The starting design was a 63-residue helical minibinder, modelled against an ISXO2-like transposase domain-containing protein from Sphaerochaeta sp.

Target sequence: MDKVFLVLKGYQSTLVLSGEIELDETFYKVRKADIERKEDGKEYRGLSRNQICIGIACDQSSIICFVEGEGKPTKQGTLDAFASHIKPESTMKHDMEQAHVPLVEALKLRSIVYDSRQIKQLPDSENPLNRINQYCRMLKLFLASHSGFIREDLQDYLNLFCFIMNQPKDKHEKVEKFMSVAVGCRILLRYRS

Starting sequence: SSEFLEFLKSLAKESKDALIFFLFAISQGYDEEKREKGMKLIEEIEKTDDPEETLEKFVEIIE

Backbone model:
């Protein structure tokens, strides 16, 4: 597995999105052993240091996912995660998150901003962020093992998720796609025990 | 196609979530029209306890 994750890390490092891009964040609760607590022994609540921020972005053919940091998205975390993985002057569809501003400016992106409260009421076929929403849902399903990943391993599994989801480039890739999905299904079944 | 369909049925019995993940990932490798049809069938599978007819439709898409 460790050699596979090194190859997947190398693959993910070369991915560059272009054209029309969708970007969002999702959050992963750290496993019980890593939970930080207040001085009274109670857990932090909401978007705290016990929630890992995962940035997720896609174009028409590929998806990338990166651990951005702890708690709410930050300007530096978003920039560090995506600046080398998005072609300058691409179009980016995203929500009103202020943490996205330096990325938009650094890459001169054509930014299209949506109010998530308004678009949530649209049918999927009319929702301009539908593609990234579907990927986020599948990522949560992939990570749904309670307390399964330590912080250091999470990026390795994000790299695996993206490899599974990214479109194959030739006709022999149907067999390879089945193999990649079978690995993903086995991980999912393991974490559901 | 009958072998693939039987695989999908066995996966459905093992875990509906694993079935949904498999169908979603496979759908991303097809053109936009087939992808969209696949997504609608996945929604149907999420809502039913008996997905057999919907799985048959899914197999027809990937042909």
């Amino acid at each position: 597995m460790d050699k596979v994750f090194l190859v997947l890390k190398g693959y993910q490092s070369t991915l560059v999105l272009s054209g029309e891009i969708e970007l969002d964040e999702t959050f992963y609760k750290v496993r019980k052993a890593d939970i930080e607590r207040k001085e009274d022994g109670k857990e932090y609540r909401g978007l705290s240091r016990n929630q890992i921020c995962i940035g997720i972005a896609c174009d028409q053919s590929s998806i990338i996912c990166f651990v951005e940091g702890e708690g709410k998205p930050t300007k530096q975390g978003t920039l560090d995660a995506f600046a080398s993985h998005i072609k300058p002057e691409s179009t980016m569809k995203h929500d009103m998150e202020q943490a996205h501003v330096p990325l938009v400016e650094a890459l001169k992106l054509r930014s299209i901003v949506y109010d998530s409260r308004q678009i949530k009421q649209l049918p999927d076929s009319e929702n301009p962020l539908n593609r990234i929403n579907q990927y986020c849902r599948m990522l949560k399903l992939f990570l749904a093992s309670h307390s399964g990943f330590i912080r250091e391993d999470l990026q390795d599994y994000l790299n695996l998720f993206c490899f599974i989801m990214n479109q194959p480039k030739d006709k022999h890739e149907k067999v390879e796609k089945f193999m990649s999905v079978a690995v993903g299904c086995r991980i999912l079944l393991r974490y559901r025990s | 196609s009958s072998e693939f369909l039987e695989f999908l049925k066995s996966l459905a019995k093992e875990s509906k979530d694993a079935l949904i993940f498999f169908l979603f990932a496979i759908s991303q490798g097809y053109d936009e029209e087939k992808r969209e049809k696949g997504m609608k069938l996945i929604e149907e599978i999420e809502k039913t306890d008996d997905p057999e007819e919907t799985l048959e439709k899914f197999v027809e898409i990937i042909e």

All structures and binding outcomes here were estimated by computation, and none was measured.

Helix 2 of the binder formed most of the interface. Its I20, F21, F22, F24 and A25 lay on a largely hydrophobic target surface that included M138, L141, F142, I164, M165, F178 and V181. On helix 1, F4 touched target F178 and E14 touched target L189. On helix 3, E32 and E46 formed salt bridges with target R131 and R137. Each round added mutations to the template, meaning the best design so far.

## Round 1: D17N+G29Q

For the D17N+G29Q variant, the predicted affinity improved. N17 gave up a salt bridge with target R192 but stayed against L141. At the end of helix 2, G29 had only grazed target Q167, whereas Q29 hydrogen-bonded to the backbone of I164 and M165. An amide suits exposed backbone and may have anchored this end, though neither mutation was tested alone. The variant became the template.

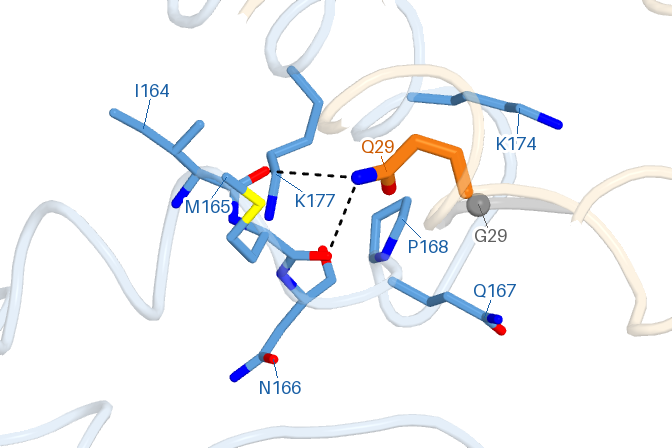
G29Q near target I164, M165 and Q167, with the old side chain in gray, the new one in orange and target residues in blue. The close-ups each come from a single predicted structure, whose polar contacts are dashed; the discussion ignores those that don't recur across predictions.

## Round 2: F4R

With F4R, the modelled association with the target seemed to deteriorate. In the template, F4 no longer had a consistent target contact, and the variant could not be placed reliably. The contacts left the decline unexplained, and the mutation was dropped.

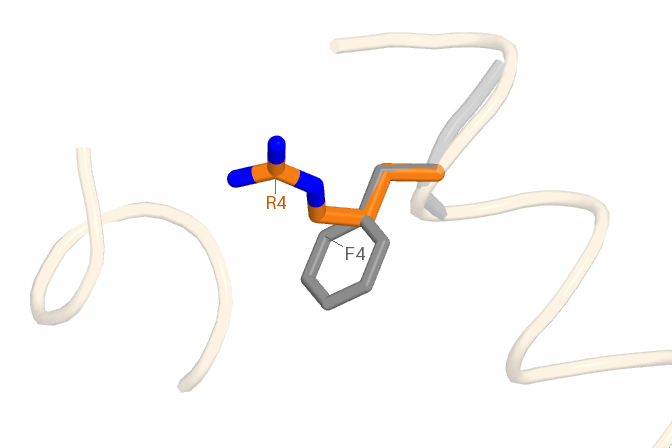
F4R laid onto the earlier design's pose, with no target residue close enough to draw.

## Round 3: E14W+E43T

For E14W+E43T, the model expected binding to fall sharply. E14 had rested on target L189, and E43 on helix 3 had sat near the like-charged target D124. The variant had no dependable pose. Any relief of that repulsion was perhaps outweighed by replacing the glutamate at 14 with a bulky ring. The template stood.

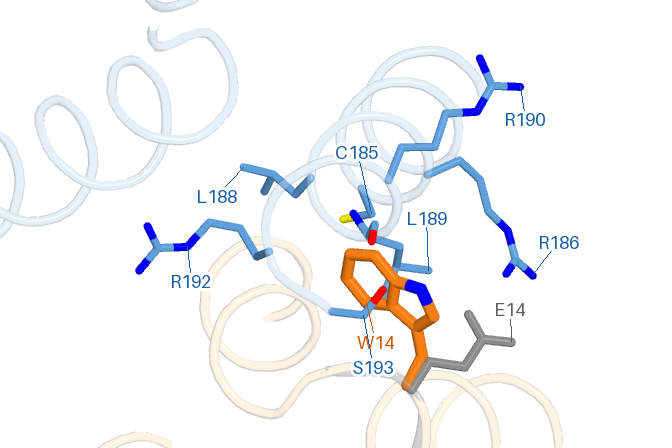
E14W laid onto the earlier design's pose, near target R186, L189 and R190.

## Round 4: E14G+E46L

The E14G+E46L variant was predicted to bind much less avidly than the template. Glycine removed the side chain that met target L189 and tends to weaken helices, while leucine could not keep E46's salt bridge with target R137. With the placement uncertain, either could have been responsible. Neither was kept.

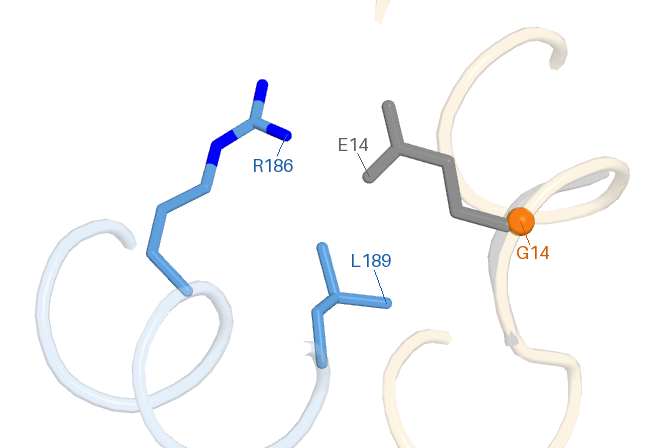
E14G laid onto the earlier design's pose, near target R186 and L189.

## Round 5: E14V+F24M+Y30L

E14V+F24M+Y30L was computed to be a far worse binder than the template. Besides changing E14, it removed the F24 ring from target Q134, Y135, M138 and M165, and replaced loop residue Y30, which had a backbone hydrogen bond with target Q167. Flexible methionine may have covered F24's patch less well, but no trustworthy pose emerged. The variant was discarded.

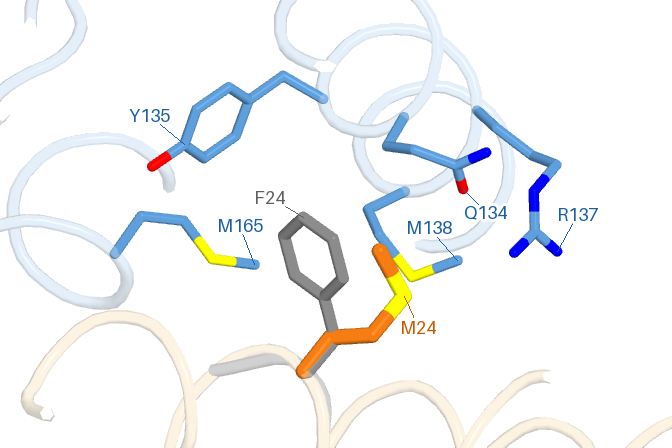
F24M laid onto the earlier design's pose, near target Q134, Y135, M138 and M165.

## Round 6: F21V+E43D+I61L

For the F21V+E43D+I61L variant, the predicted affinity rose. V21 kept target L141 and F142 but no longer reached F161, I164, M165 or L188. Where E43 had been near target D124, D43 formed a salt bridge with R137. Position 61, on helix 4, had no stable target contact before or after.

Elsewhere, binder F7 gained target A182 and I20 gained L141, while Q28 lost Y135. The smaller valine may have let helix 2 settle differently, and the new charge pair may have helped. All three mutations were carried forward.

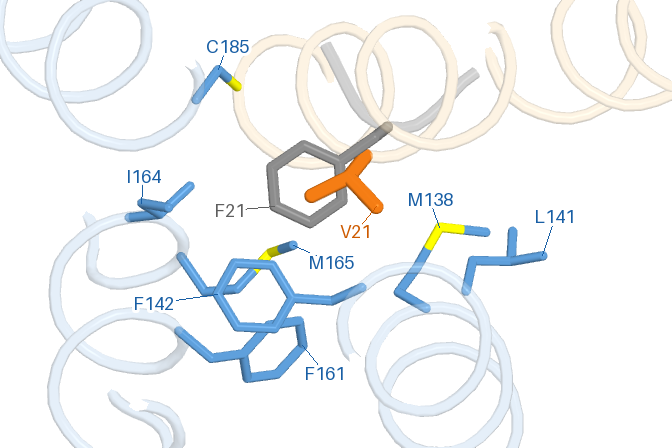
F21V near target L141, F142, F161, I164 and M165.

## Round 7: F4R+A18L

With F4R+A18L, the modelled association seemed to improve. R4 packed on target V175 and paired with E176, where F4 had lacked a partner. L18 kept alanine's contact with target L189 and extended to F142, a good match for a larger nonpolar side chain. Binder E14 left L189 and gained a salt bridge with target R190.

Since F4R alone had fared worse, its new contacts probably depended on A18L or on the round 6 mutations. This variant became the template.

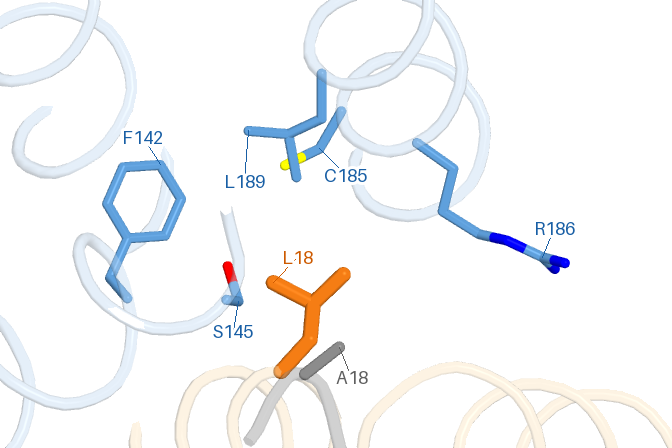
A18L near target F142, C185 and L189.

## Round 8: R4V+F22Y

For R4V+F22Y, the model expected binding to drop steeply. Valine could not pair with target E176 as R4 had. F22 had sat among target I164, V181, A182 and C185, where a tyrosine hydroxyl might struggle to find a partner. Both explanations were tentative, as the variant had no reliable pose. The template was retained.

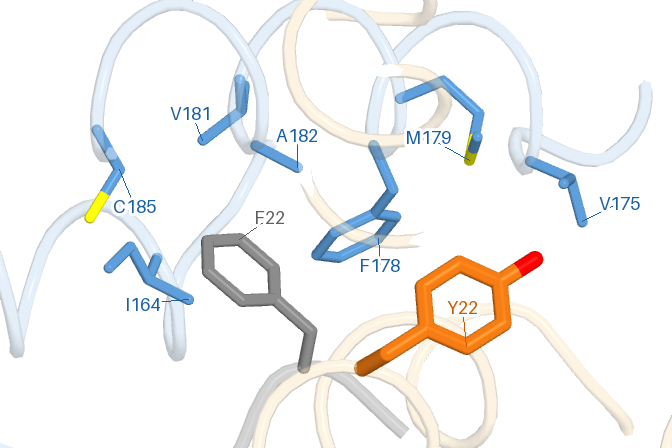
F22Y laid onto the earlier design's pose, near target I164, V181, A182 and C185.

## Round 9: E14F+F24E+A25R

The E14F+F24E+A25R variant was likely, by prediction, to bind far less avidly than the template. It removed E14's salt bridges with target R186 and R190. It also put charges where F24 had covered target M138 and M165 and where A25 had fitted against I164, M165 and F178. Burying charge on such a greasy surface is usually costly. No convincing pose was found, and the variant was dropped.

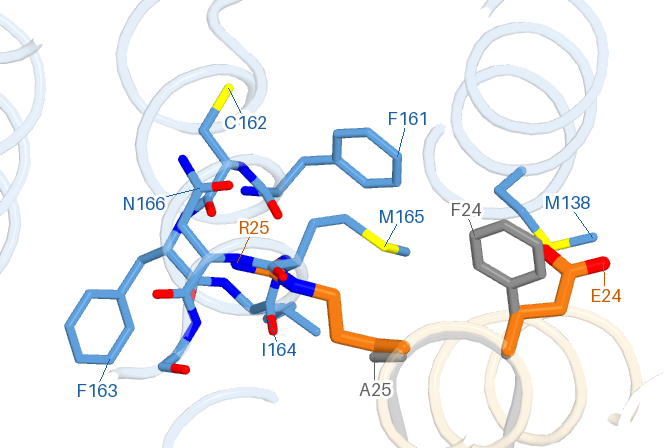
A25R+F24E laid onto the earlier design's pose, near target M138, I164 and M165.

## Round 10: R35Q

R35Q was computed to be a better binder than the template. Neither side chain made a lasting target contact from this helix 3 position. Elsewhere, binder F22 gained target F178 and Q29 gained K169, while A25 lost I164. R35 had been near target R131 in the starting design, so shedding positive charge may have helped, but no direct contact explained the gain. The mutation was carried forward.

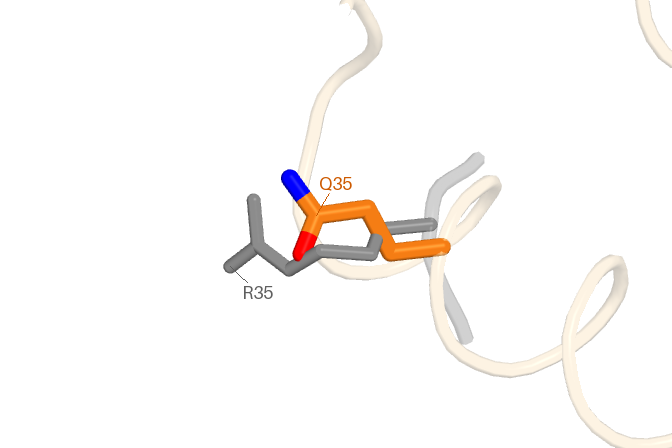
R35Q, with no target residue close enough to draw.

## Round 11: Q29Y+Y30K+E46K

For the Q29Y+Y30K+E46K variant, the predicted affinity declined sharply. Q29 had packed on target K169, K174 and F178 and made hydrogen bonds with K174 and K177, and Y30 had leaned on K174. The new lysines put positive charge where Y30 had met that lysine and where E46 had paired with target R137. Repulsion was plausible, although the variant's position was unresolved. It was not kept.

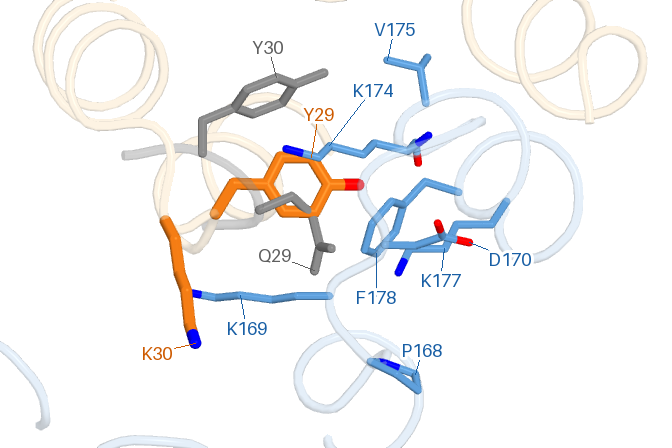
Q29Y+Y30K laid onto the earlier design's pose, near target K169, K174, K177 and F178.

## Round 12: I26V

With I26V, the modelled association seemed to weaken. I26 on helix 2 had touched target V175 and F178, whereas valine, one carbon shorter, kept only F178. Binder R4 lost V175 too, suggesting that isoleucine helped hold this hydrophobic corner together. The template was unchanged.

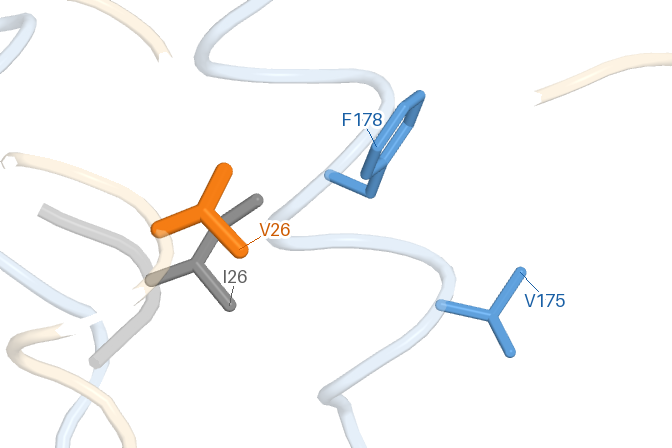
I26V near target V175 and F178.

## Round 13: N17S+I26A

For N17S+I26A, the model expected binding to fall. S17 kept target L141 but lost S145, and A26 kept F178 but lost V175. Binder A25 and Q29 also came off F178. Both shorter side chains seemed to thin the packing, and neither was adopted.

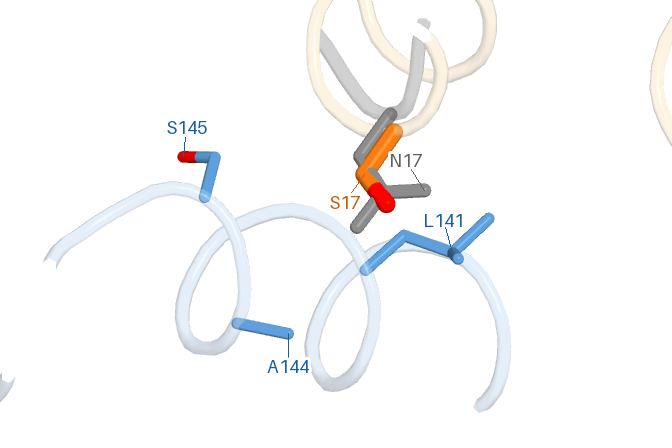
N17S near target L141, A144 and S145.

## Round 14: L11E+I26M+Q28Y

The L11E+I26M+Q28Y variant was expected to bind much less avidly than the template. E11 added a salt bridge to leucine's contact with target R186, and Y28 packed on target R131 and Y135, where Q28 had only brushed Y135 and K169. However, M26 missed target V175, the binder shifted, and F22 lost V181 while Q29 lost F178. The new peripheral contacts apparently could not offset the disturbed core, so the template stayed.

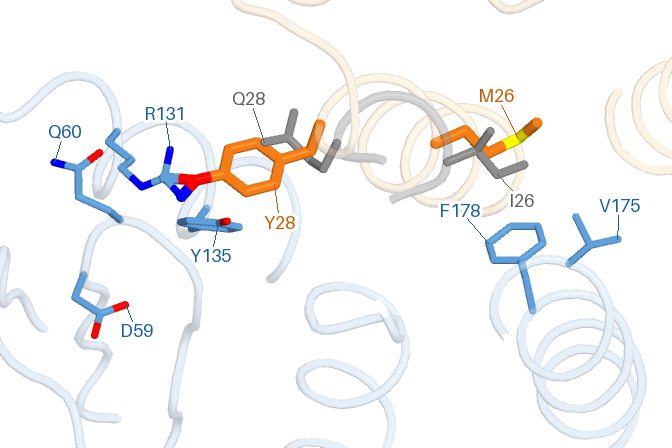
Q28Y+I26M near target R131, Y135, V175 and F178.

## Round 15: F22L+E46L

F22L+E46L was predicted to be a far worse binder than the template. F22 had filled the space among target I164, F178, V181, A182 and C185, but L22 only skimmed F178 and V181. L46 lost the salt bridge and hardly reached target R137. Either loss could have driven the decline, and the variant was discarded.

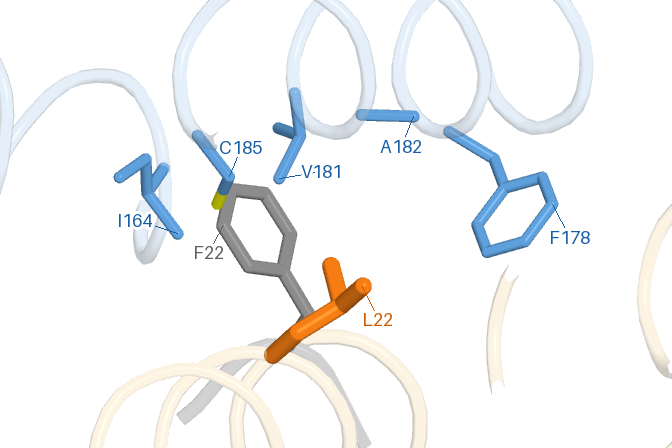
F22L near target I164, F178, V181, A182 and C185.

## Round 16: E46K

For the E46K variant, the predicted affinity fell steeply. The salt bridge with target R137 vanished, and K46 found no regular partner. The binder shifted, and its E14 lost the salt bridge with target R186. This single mutation suggested that the charge at 46 helped set the whole pose, consistent with the earlier variants lacking that glutamate. The template was retained.

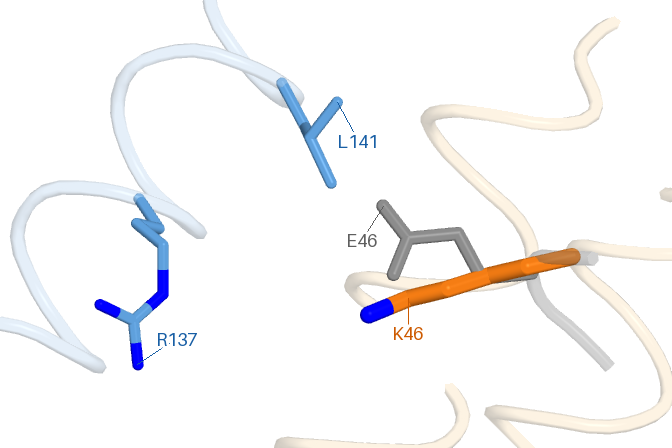
E46K near target R137 and L141.

## Round 17: L18S+A25L+Q29R

With L18S+A25L+Q29R, the modelled association seemed to deteriorate greatly. S18 lost target F142, and L25 exchanged F178 for I164 while keeping M165. R29 paired with target E176 but gave up glutamine's hydrogen bonds with K174 and K177. The binder moved, pulling its R4 off target V175 and its F7 off M179 and A182. Lost packing at 18 and crowding at 25 may both have contributed. The variant was dropped.

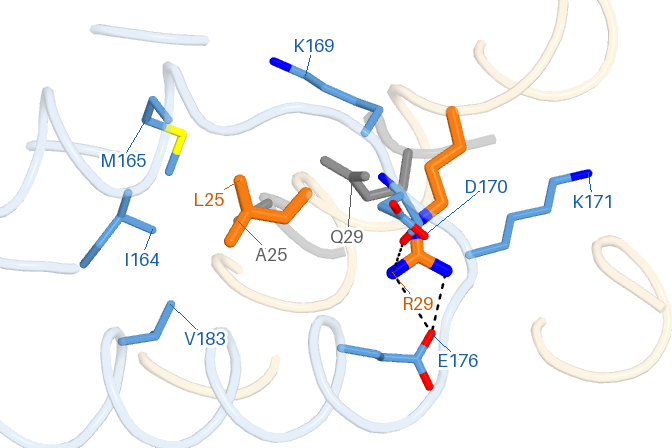
Q29R+A25L near target I164, M165, K169 and E176.

## The best design

The best design came from round 10 and carried F4R+D17N+A18L+F21V+G29Q+R35Q+E43D+I61L. It was predicted to bind far better than the start, with a confidently modelled interface.

Final sequence: SSERLEFLKSLAKESKNLLIVFLFAISQQYDEEKQEKGMKLIDEIEKTDDPEETLEKFVELIE

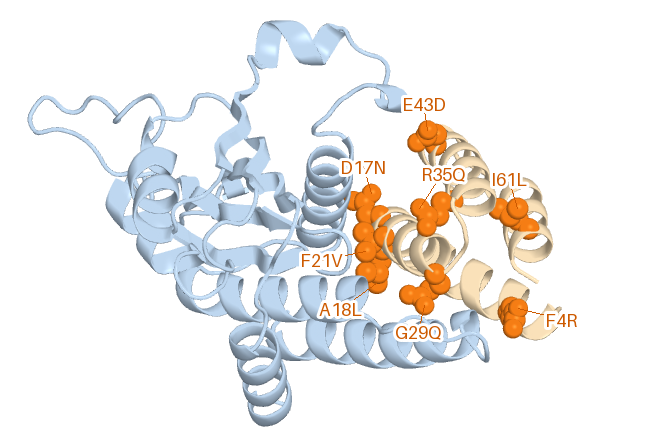
The final complex, with the target in pale blue, the binder in pale orange and side chains that differ from the start as orange spheres.

## What the target wants

The predictions favored a closely fitted nonpolar face on binder helix 2. L18, I20 and V21 covered target M138, L141 and F142, F24 lay by Y135 and M165, and F22 filled the site around F178 and V181. Alanine suited position 25, and isoleucine at 26 reached target V175 where valine, alanine and methionine did not. More bulk was not always favored, since the design improved in the round that shrank F21.

Around this core, the predictions favored acidic residues at binder 43 and 46 for target R137, and at 14 for R186 and R190. They also favored amides at 17 and 29, a neutral glutamine at 35 and, in the later template, R4 opposite target E176.

The clearest things to avoid were a positive charge at 46 and a shorter side chain at 26. Replacing E14, F22, F24, A25 or Q29 also went with large predicted losses, though always alongside other mutations. New salt bridges did not rescue variants whose core packing had shifted.